The target was a transcriptional regulator of the HxlR family from Halobacteria: MAETPDSATETADSSSPGHDCLCPLGGVMDLLSRRYAMQLVCVVDAIGPARYGDIEATFEEVSSSTLSTRLEELVDAGILSREQYDEIPPRVEYELTETGEELGERLEPLLRWAEEIDETELATGQSKER

The starting design was a minibinder of 64 residues: PSPMYALAAYLAENGLFDEVIQRLKDLANSPAISPERREAIKDFILNLKVFYLMYQKEERRRAQ

Here is the predicted structure of the unmutated complex.
């Protein structure tokens, strides 16, 4: 294989000769760093098959265009699937893929832990961001 | 343990979740709140809802 998916040669900005970067986290990690992406995965996981309106009820302070964009990005990444049913009018639902289910299982404890860490930093009155 | 998850569970078990969410929305929309605090309250509301849904999923699983 001329090159691996995680090769340091695929890392932009590597400036050190012979330095192996074992941490280039493209793809799904770039998506998960987008605002609301992790929460959307957990919400669809908890609701199950979800219409846009079900998701919007949780994210009502978030614009429709932002929600739609995140949902499309998660579908394009293979985390969610969009299902359209032959009804009049057509019904569209979002559901986790098998990969998305594995991700959701890992995200739930991560979000709980991250919230715990943020609350501790706020209680001290000054915090370093993680 | 996650304090926000525990709060969501408490509110769910006591039938208070919708009322508390509405009061937080009212606070976030108060003209006395700075834009920064308004956004922080909106983020808190979203995360509380997410943890509430996680709690409900776990309760459904346990009821099986």
């Amino acid at each position: 294989m001329a090159e691996t998916p995680d090769s340091a040669t695929e890392t932009a900005d590597s400036s050190s000769p012979g330095h192996d970067c074992l941490c280039p986290l493209g793809g799904v990690m770039d998506l998960l760093s987008r605002r609301y992406a992790m929460q959307l995965v957990c919400v669809v996981d908890a609701i199950g098959p979800a219409r846009y309106g079900d998701i919007e009820a949780t994210f009502e302070e978030v614009s429709s265009s932002t929600l739609s964009t995140r949902l499309e990005e998660l579908v394009d990444a293979g985390i969610l699937s969009r299902e359209q049913y032959d009804e009049i009018p057509p019904r569209v639902e979002y559901e986790l893929t098998e990969t998305g289910e594995e991700l959701g299982e890992r995200l739930e404890p991560l979000l709980r832990w991250a919230e715990e860490i943020d609350e501790t930093e706020l209680a001290t009155g000054q915090s370093k961001e993680r | 343990p996650s304090p926000m998850y525990a709060l969501a569970a408490y509110l769910a078990e006591n039938g208070l979740f919708d009322e508390v969410i509405q009061r937080l929305k009212d606070l976030a929309n108060s003209p006395a709140i700075s834009p920064e605090r308004r956004e922080a309250i909106k983020d808190f509301i979203l995360n509380l809802k997410v943890f509430y849904l996680m709690y409900q999923k776990e309760e459904r699983r346990r009821a099986q």

The site on the target combined nonpolar side chains, including Val43, Ile47, Phe59 and Leu111, with charged ones such as Arg35, Asp45, Glu60, Arg112 and Glu115. The binder laid its third helix across this surface, while its N-terminus and first helix met the target helix bearing Arg112 and Glu115. All structures and outcomes here came from computational prediction rather than measurement, and real binding may differ.

Each design was made from the baseline, the best design up to that point, and compared with it. Changed residues always belonged to the binder.

## Design 1: Pro3, Lys42 and Leu53

With alanine in place of Pro3, tyrosine in place of Lys42 and glutamine in place of Leu53, computed binding went down sharply. Leu53, in the third helix, had rested against the target's Val43 and Ile47, whereas glutamine reached only Ile47. A polar amide was probably a poor match for this nonpolar patch. Tyr42 also gave up a salt bridge to the target's Glu61, and position 3 shifted from target Glu116 to Glu119, so the cause was not isolated.

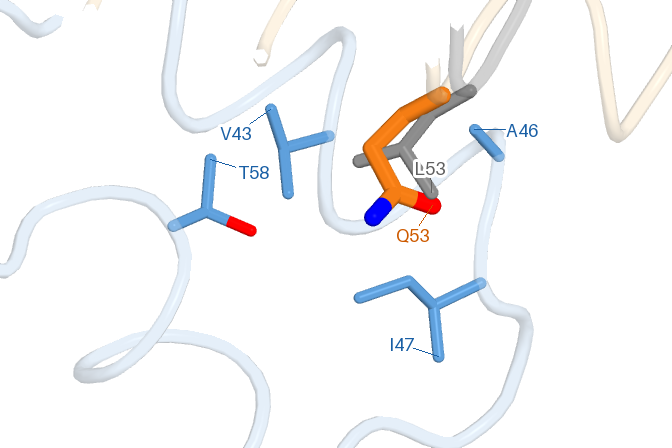
Glutamine in place of Leu53, with the old side chain gray, the new one orange, and the target's Val43, Ala46, Ile47 and Thr58 blue. In every panel, a dashed line is a polar contact in that particular model; the text follows the consensus of the predictions, so the two can differ.

## Design 2: Met4, Tyr5 and Lys57

Alanine in place of Met4, leucine in place of Tyr5 and phenylalanine in place of Lys57 gave a design that ranked far worse. Met4 and Tyr5 had engaged the target's Glu115 and Arg112, and Lys57 had formed a salt bridge with its Asp45, which phenylalanine cannot do. The binder could not be placed reliably, so its new contacts were unknown.

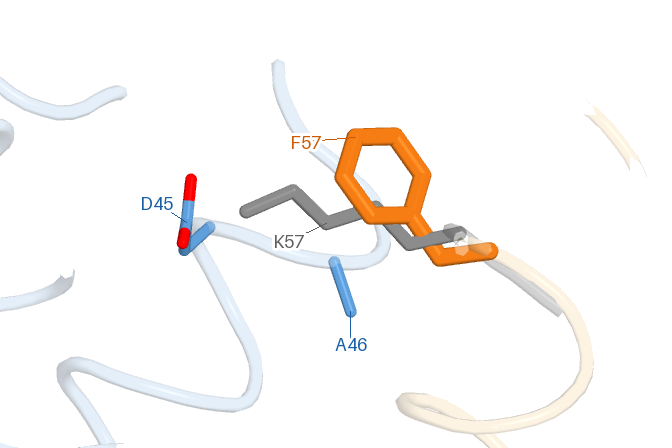
Phenylalanine in place of Lys57, with the target's Asp45 and Ala46.

## Design 3: Ser2, Tyr5 and Leu46

This design carried threonine in place of Ser2, phenylalanine in place of Tyr5 and isoleucine in place of Leu46, and it ranked worse. Thr2 preserved the hydrogen bond to target Glu115, but Phe5, lacking a hydroxyl, lost the one to target Arg112. Ile46 still met the target's Tyr36 and Phe59 but no longer its Thr58, suggesting that the branching of the side chain affected the fit.

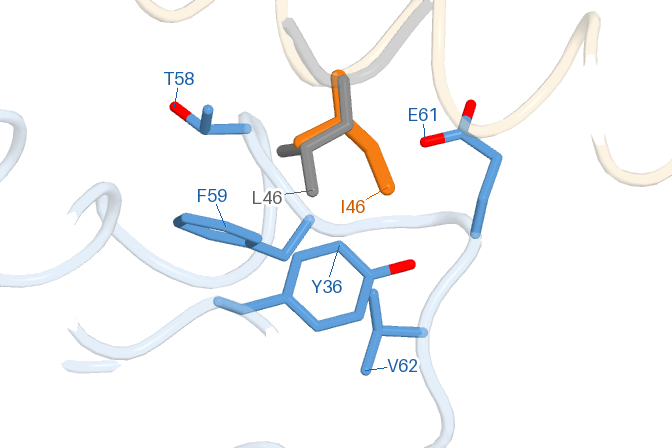
Isoleucine in place of Leu46, near the target's Tyr36, Thr58 and Phe59.

## Design 4: Leu53 and Lys57

Phenylalanine in place of Leu53 and arginine in place of Lys57 sent computed binding far down. The ring touched the target's Ala46, Ile47 and Thr58 but lost Val43. Arg57 kept the salt bridge to target Asp45 and added one to Glu108, yet the binder's Glu58 now lay near that same negative charge. Altered packing and repulsion may have outweighed the new pairing.

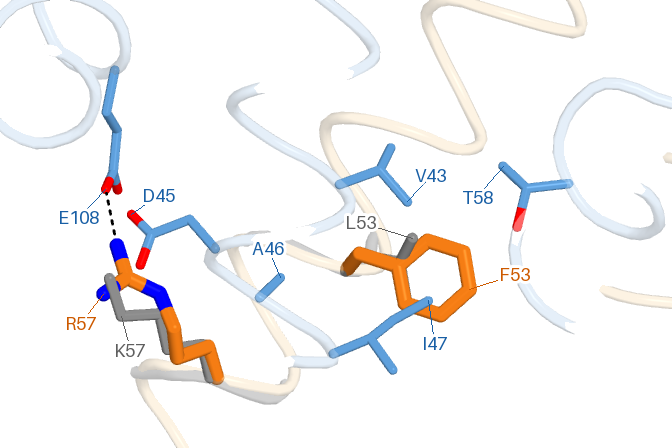
Phenylalanine in place of Leu53 and arginine in place of Lys57, among the target's Val43, Asp45, Ile47 and Glu108.

## Design 5: Ser2, Tyr5 and Met54

The binder ranked far worse with aspartate in place of Ser2, arginine in place of Tyr5 and phenylalanine in place of Met54. No trustworthy arrangement of the complex emerged, leaving only the old contacts as clues. Ser2 had bonded to the target's Glu115 and Tyr5 to its Arg112, so both replacements risked bringing like charges together. A rigid ring may also have fitted poorly where flexible Met54 had lain against the target's Cys42, Glu108 and Leu111.

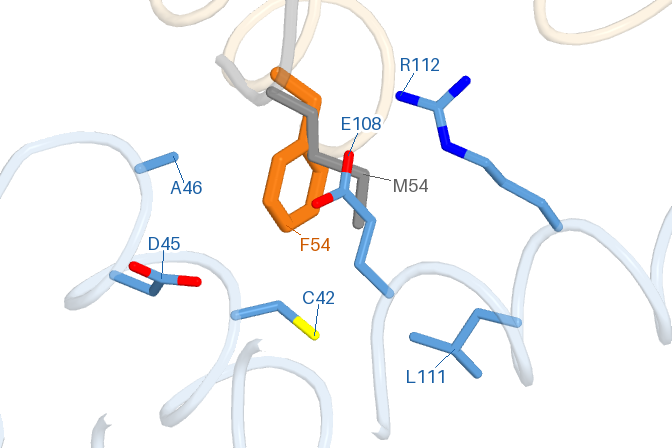
Phenylalanine in place of Met54, with the target's Cys42, Glu108, Leu111 and Arg112.

## Design 6: Tyr5, Lys25 and Phe51

Methionine in place of Tyr5, valine in place of Lys25 and glutamate in place of Phe51 brought computed binding steeply down. The prediction left the binder's position uncertain. Phe51 had covered the target's Leu111, Arg112 and Glu115, where a partly buried carboxylate would probably be costly. Valine also could not reproduce the salt bridge from Lys25 to target Glu60, and methionine lacked the hydroxyl of Tyr5.

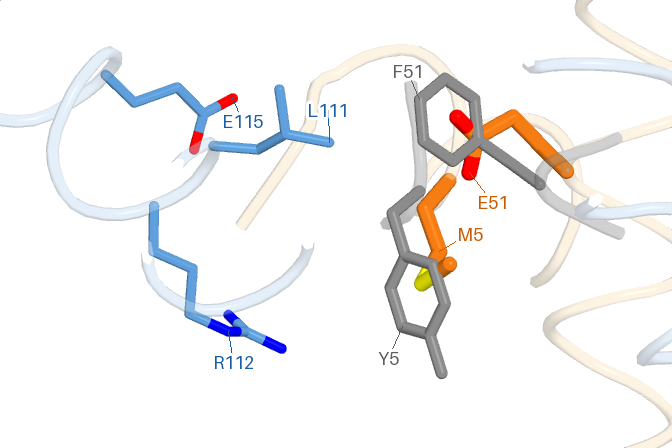
Glutamate in place of Phe51 and methionine in place of Tyr5, with the target's Leu111, Arg112 and Glu115.

## Design 7: Met4 and Arg60

With phenylalanine in place of Met4 and glutamate in place of Arg60, the design ranked far worse. Phe4 retained both the packing and the backbone hydrogen bond with target Glu115. Arg60, late in the third helix, had donated a hydrogen bond to the backbone of target Ala46, whereas glutamate found no lasting partner. That was the visible loss, though the bulkier Phe4 may have contributed.

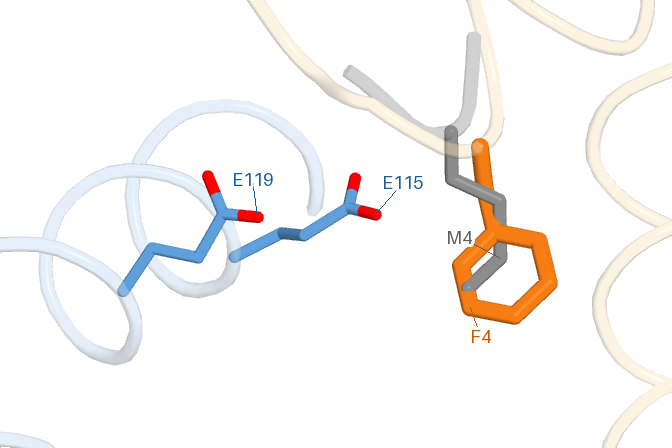
Phenylalanine in place of Met4, beside the target's Glu115 and Glu119.

## Design 8: Ala6, Ile33 and Lys42

With glutamate in place of Ala6, valine in place of Ile33 and asparagine in place of Lys42, computed binding went up, and this design became the baseline. Positions 6 and 33 made no consistent contact with the target. Asn42 stayed against target Glu61 without the former salt bridge, and the binder's Tyr5 lost its hydrogen bond to target Arg112. The contacts did not explain the gain, but they suggested that both bonds were dispensable.

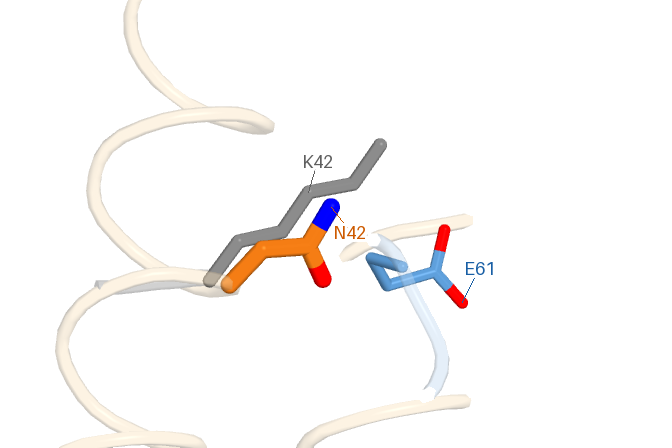
Asparagine in place of Lys42, beside the target's Glu61.

## Design 9: Arg37 and Phe44

Glutamate in place of Arg37 and tyrosine in place of Phe44 gave a design that ranked better, and both changes were carried forward. Neither of these third-helix positions engaged the target before or after, and the binder's Pro3 lost a contact with target Glu115. Any benefit may have arisen within the binder itself.

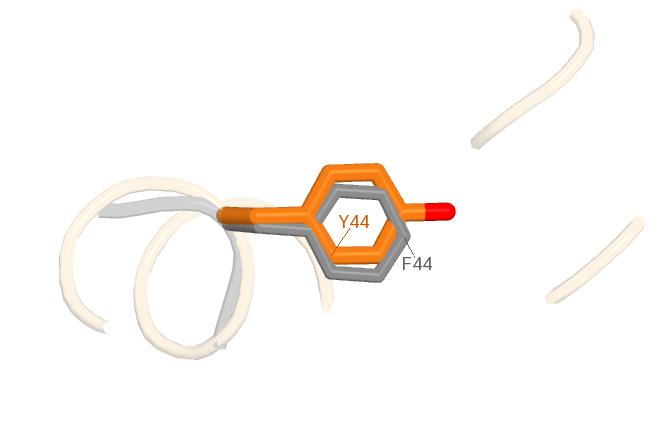
Tyrosine in place of Phe44, with no target residue near enough to show.

## Design 10: Asn47, Leu53 and Lys57

Threonine in place of Asn47, isoleucine in place of Leu53 and leucine in place of Lys57 drove computed binding far down. In the baseline, Asn47 had hydrogen-bonded to the target's Gln39 and Lys57 had paired with its Asp45, and both links disappeared. Ile53 met the target's Val43, Ala46 and Thr58 but left Ile47. Lost polar partners and shifted packing were both plausible causes.

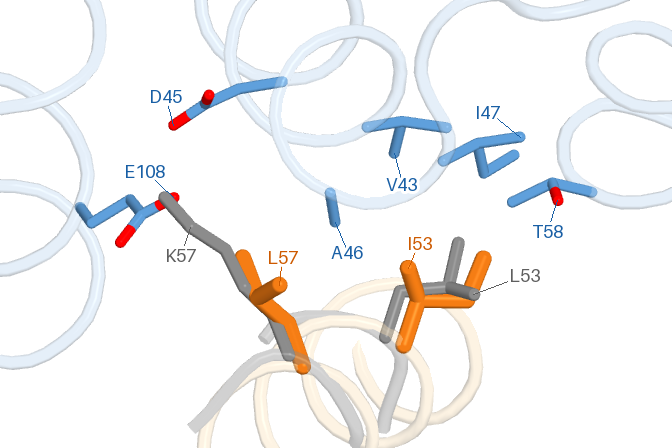
Isoleucine in place of Leu53 and leucine in place of Lys57, among the target's Val43, Asp45, Ala46 and Ile47.

## Design 11: Met4, Asn42 and Lys49

This design had lysine in place of Met4, arginine in place of Asn42 and glutamate in place of Lys49, and it ranked far worse. Lys49 had donated hydrogen bonds to the target backbone at Ala57 and Thr58 and formed a salt bridge with Glu60. Glutamate, ill suited to carbonyl oxygens and another acid, only grazed Thr58. New salt bridges from Lys4 and Arg42 to the target's Glu115 and Glu61 did not rescue the design.

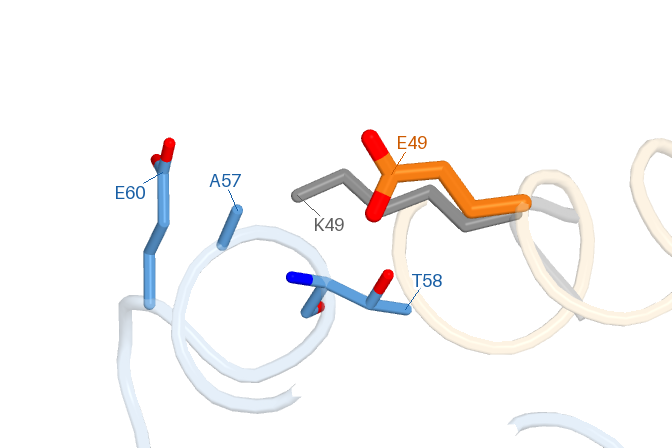
Glutamate in place of Lys49, with the target's Ala57, Thr58 and Glu60.

## Design 12: Val20, Tyr52 and Glu59

Glutamate in place of Val20, histidine in place of Tyr52 and methionine in place of Glu59 moved computed binding up, and all three joined the baseline. Position 20 lay in the second helix and the others in the third. None had a persistent target contact in either form, so the interface offered no explanation.

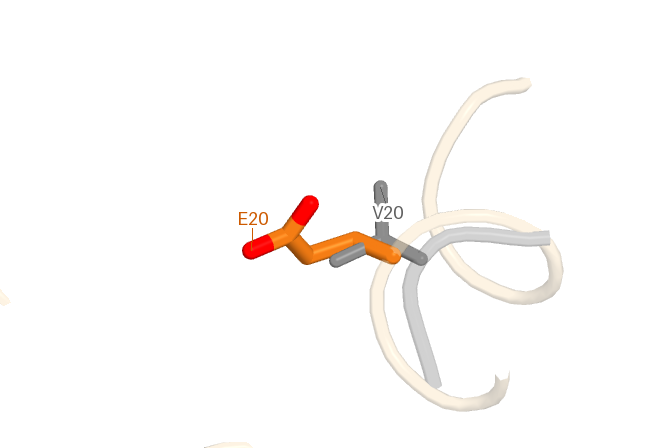
Glutamate in place of Val20, with no target residue close enough to appear.

## Design 13: Glu39, Lys49 and Met54

With isoleucine in place of Glu39, glutamine in place of Lys49 and leucine in place of Met54, computed binding went down greatly. The salt bridges to the target's Arg35 and Glu60 vanished, and neutral Gln49 merely brushed its Ala57 and Thr58. Leu54 kept the target's Cys42 and Glu108 but lost Leu111 and Arg112, perhaps because it lacked the reach of methionine.

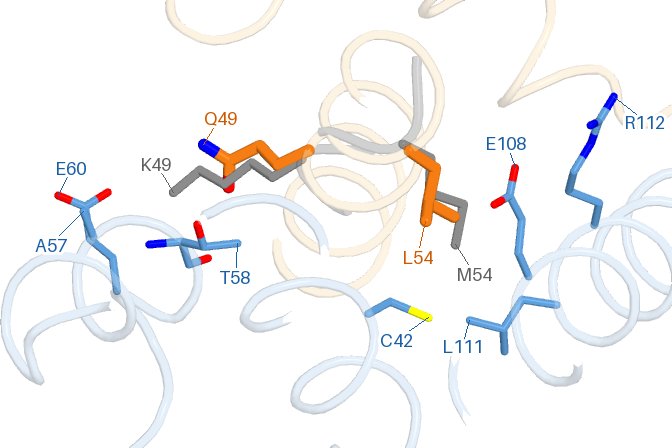
Leucine in place of Met54 and glutamine in place of Lys49, with target residues including Cys42, Thr58, Glu60 and Leu111.

## Design 14: Pro1 and Asn47

Histidine in place of Pro1 and arginine in place of Asn47 produced a design that ranked worse. His1 and its neighbor Ser2 gained backbone hydrogen bonds with target Glu116. Arg47, however, abandoned the target's Gln39 and made only glancing contact with Glu115. The short amide of asparagine seemed better placed to meet Gln39.

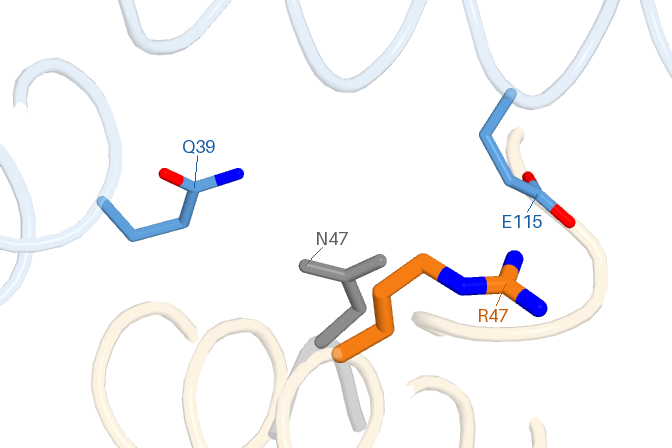
Arginine in place of Asn47, with the target's Gln39 and Glu115.

## Design 15: Met4, Asp43 and Leu46

Alanine in place of Met4, glutamine in place of Asp43 and tyrosine in place of Leu46 took computed binding sharply down. Ala4 lost the backbone hydrogen bond to target Glu115, and uncharged Gln43 lost the salt bridge to target Arg35. Tyr46 left the target's Thr58 and bonded to its Gln39, while the binder's Asn47 lost its own bond to Gln39. The larger ring may have displaced an existing interaction.

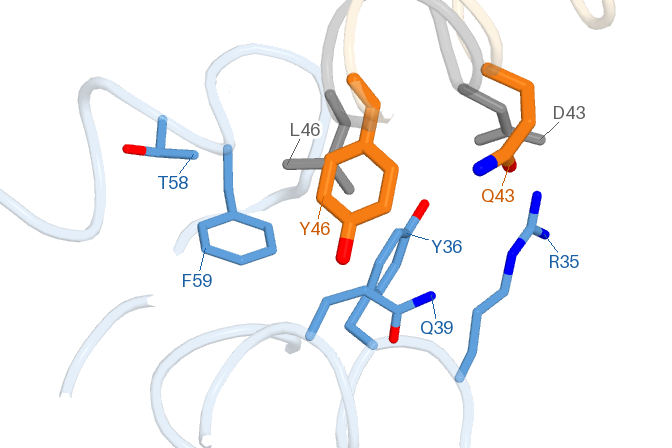
Tyrosine in place of Leu46 and glutamine in place of Asp43, near the target's Arg35, Tyr36, Gln39 and Phe59.

## Design 16: Met4 and Met54

With leucine in place of Met4 and arginine in place of Met54, the design ranked far worse. Arg54 formed a salt bridge with target Glu108, but it gave up the packing against Cys42 and Leu111 and approached the target's positive Arg112. Leu4 scarcely met target Glu115, and the binder's Ser2, Pro3 and Tyr5 lost packing too. The new charge pair probably could not repay these losses.

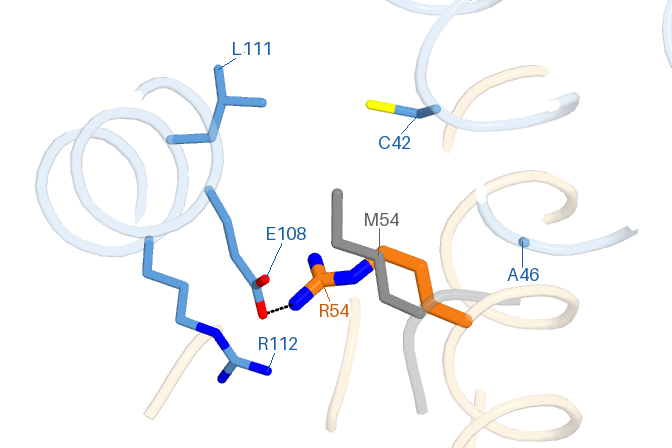
Arginine in place of Met54, among the target's Cys42, Glu108, Leu111 and Arg112.

## Design 17: Leu16 and Phe17

Glutamate in place of Leu16 and tyrosine in place of Phe17 left computed binding essentially unchanged, and they were not kept. Neither second-helix position had regular contact with the target before or after.

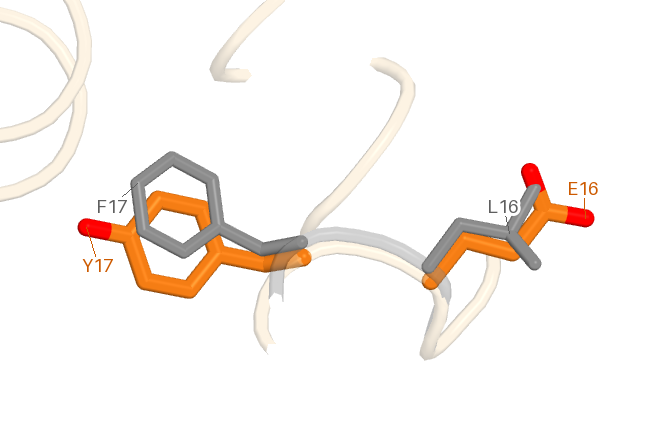
Glutamate in place of Leu16 and tyrosine in place of Phe17, with no target residue near enough to show.

## What the predictions favored

Design 12 was the best overall and ranked far better than the start: PSPMYELAAYLAENGLFDEEIQRLKDLANSPAVSPEEREAINDYILNLKVFHLMYQKEMRRRAQ

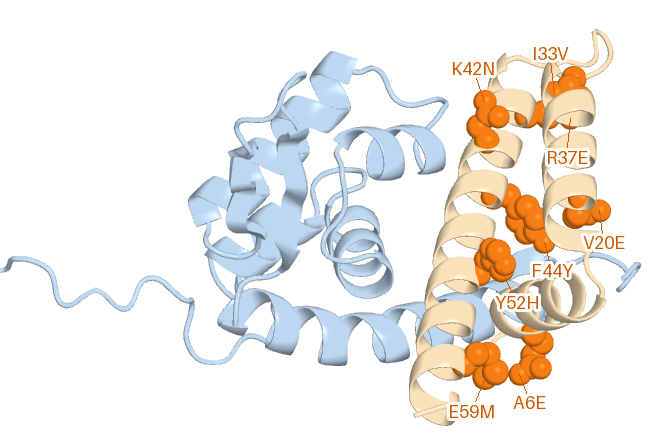
The final complex, with the target pale blue, the binder pale orange and the side chains that differ from the start as orange spheres.

It combined the changes from designs 8, 9 and 12, of which only asparagine in place of Lys42 touched the target. Because changes always came in groups, the preferences at individual positions remained inferences.

The predictions favored a third helix with an intact nonpolar face. Leucine at 46 fitted the target's Tyr36, Thr58 and Phe59, and leucine at 53 spanned its Val43 and Ile47. Phenylalanine at 51 and flexible methionine at 54 covered the area around target Leu111. Nearby, the binder's Ser2 through Tyr5 lay along the target's Arg112, Glu115 and Glu116, with methionine retained at 4.

Around this face, the predictions favored matched polar groups: acids at 39 and 43 for target Arg35, a short amide at 47 for target Gln39, lysine at 49 for target Glu60 and the adjacent backbone, lysine at 57 for target Asp45, and arginine at 60 for the backbone of target Ala46. They disfavored removing or reversing those charges, putting polar groups into the nonpolar face, and reshaping positions 46, 53 or 54, even conservatively. Designs that gained a salt bridge while disturbing these contacts consistently had lower predicted binding.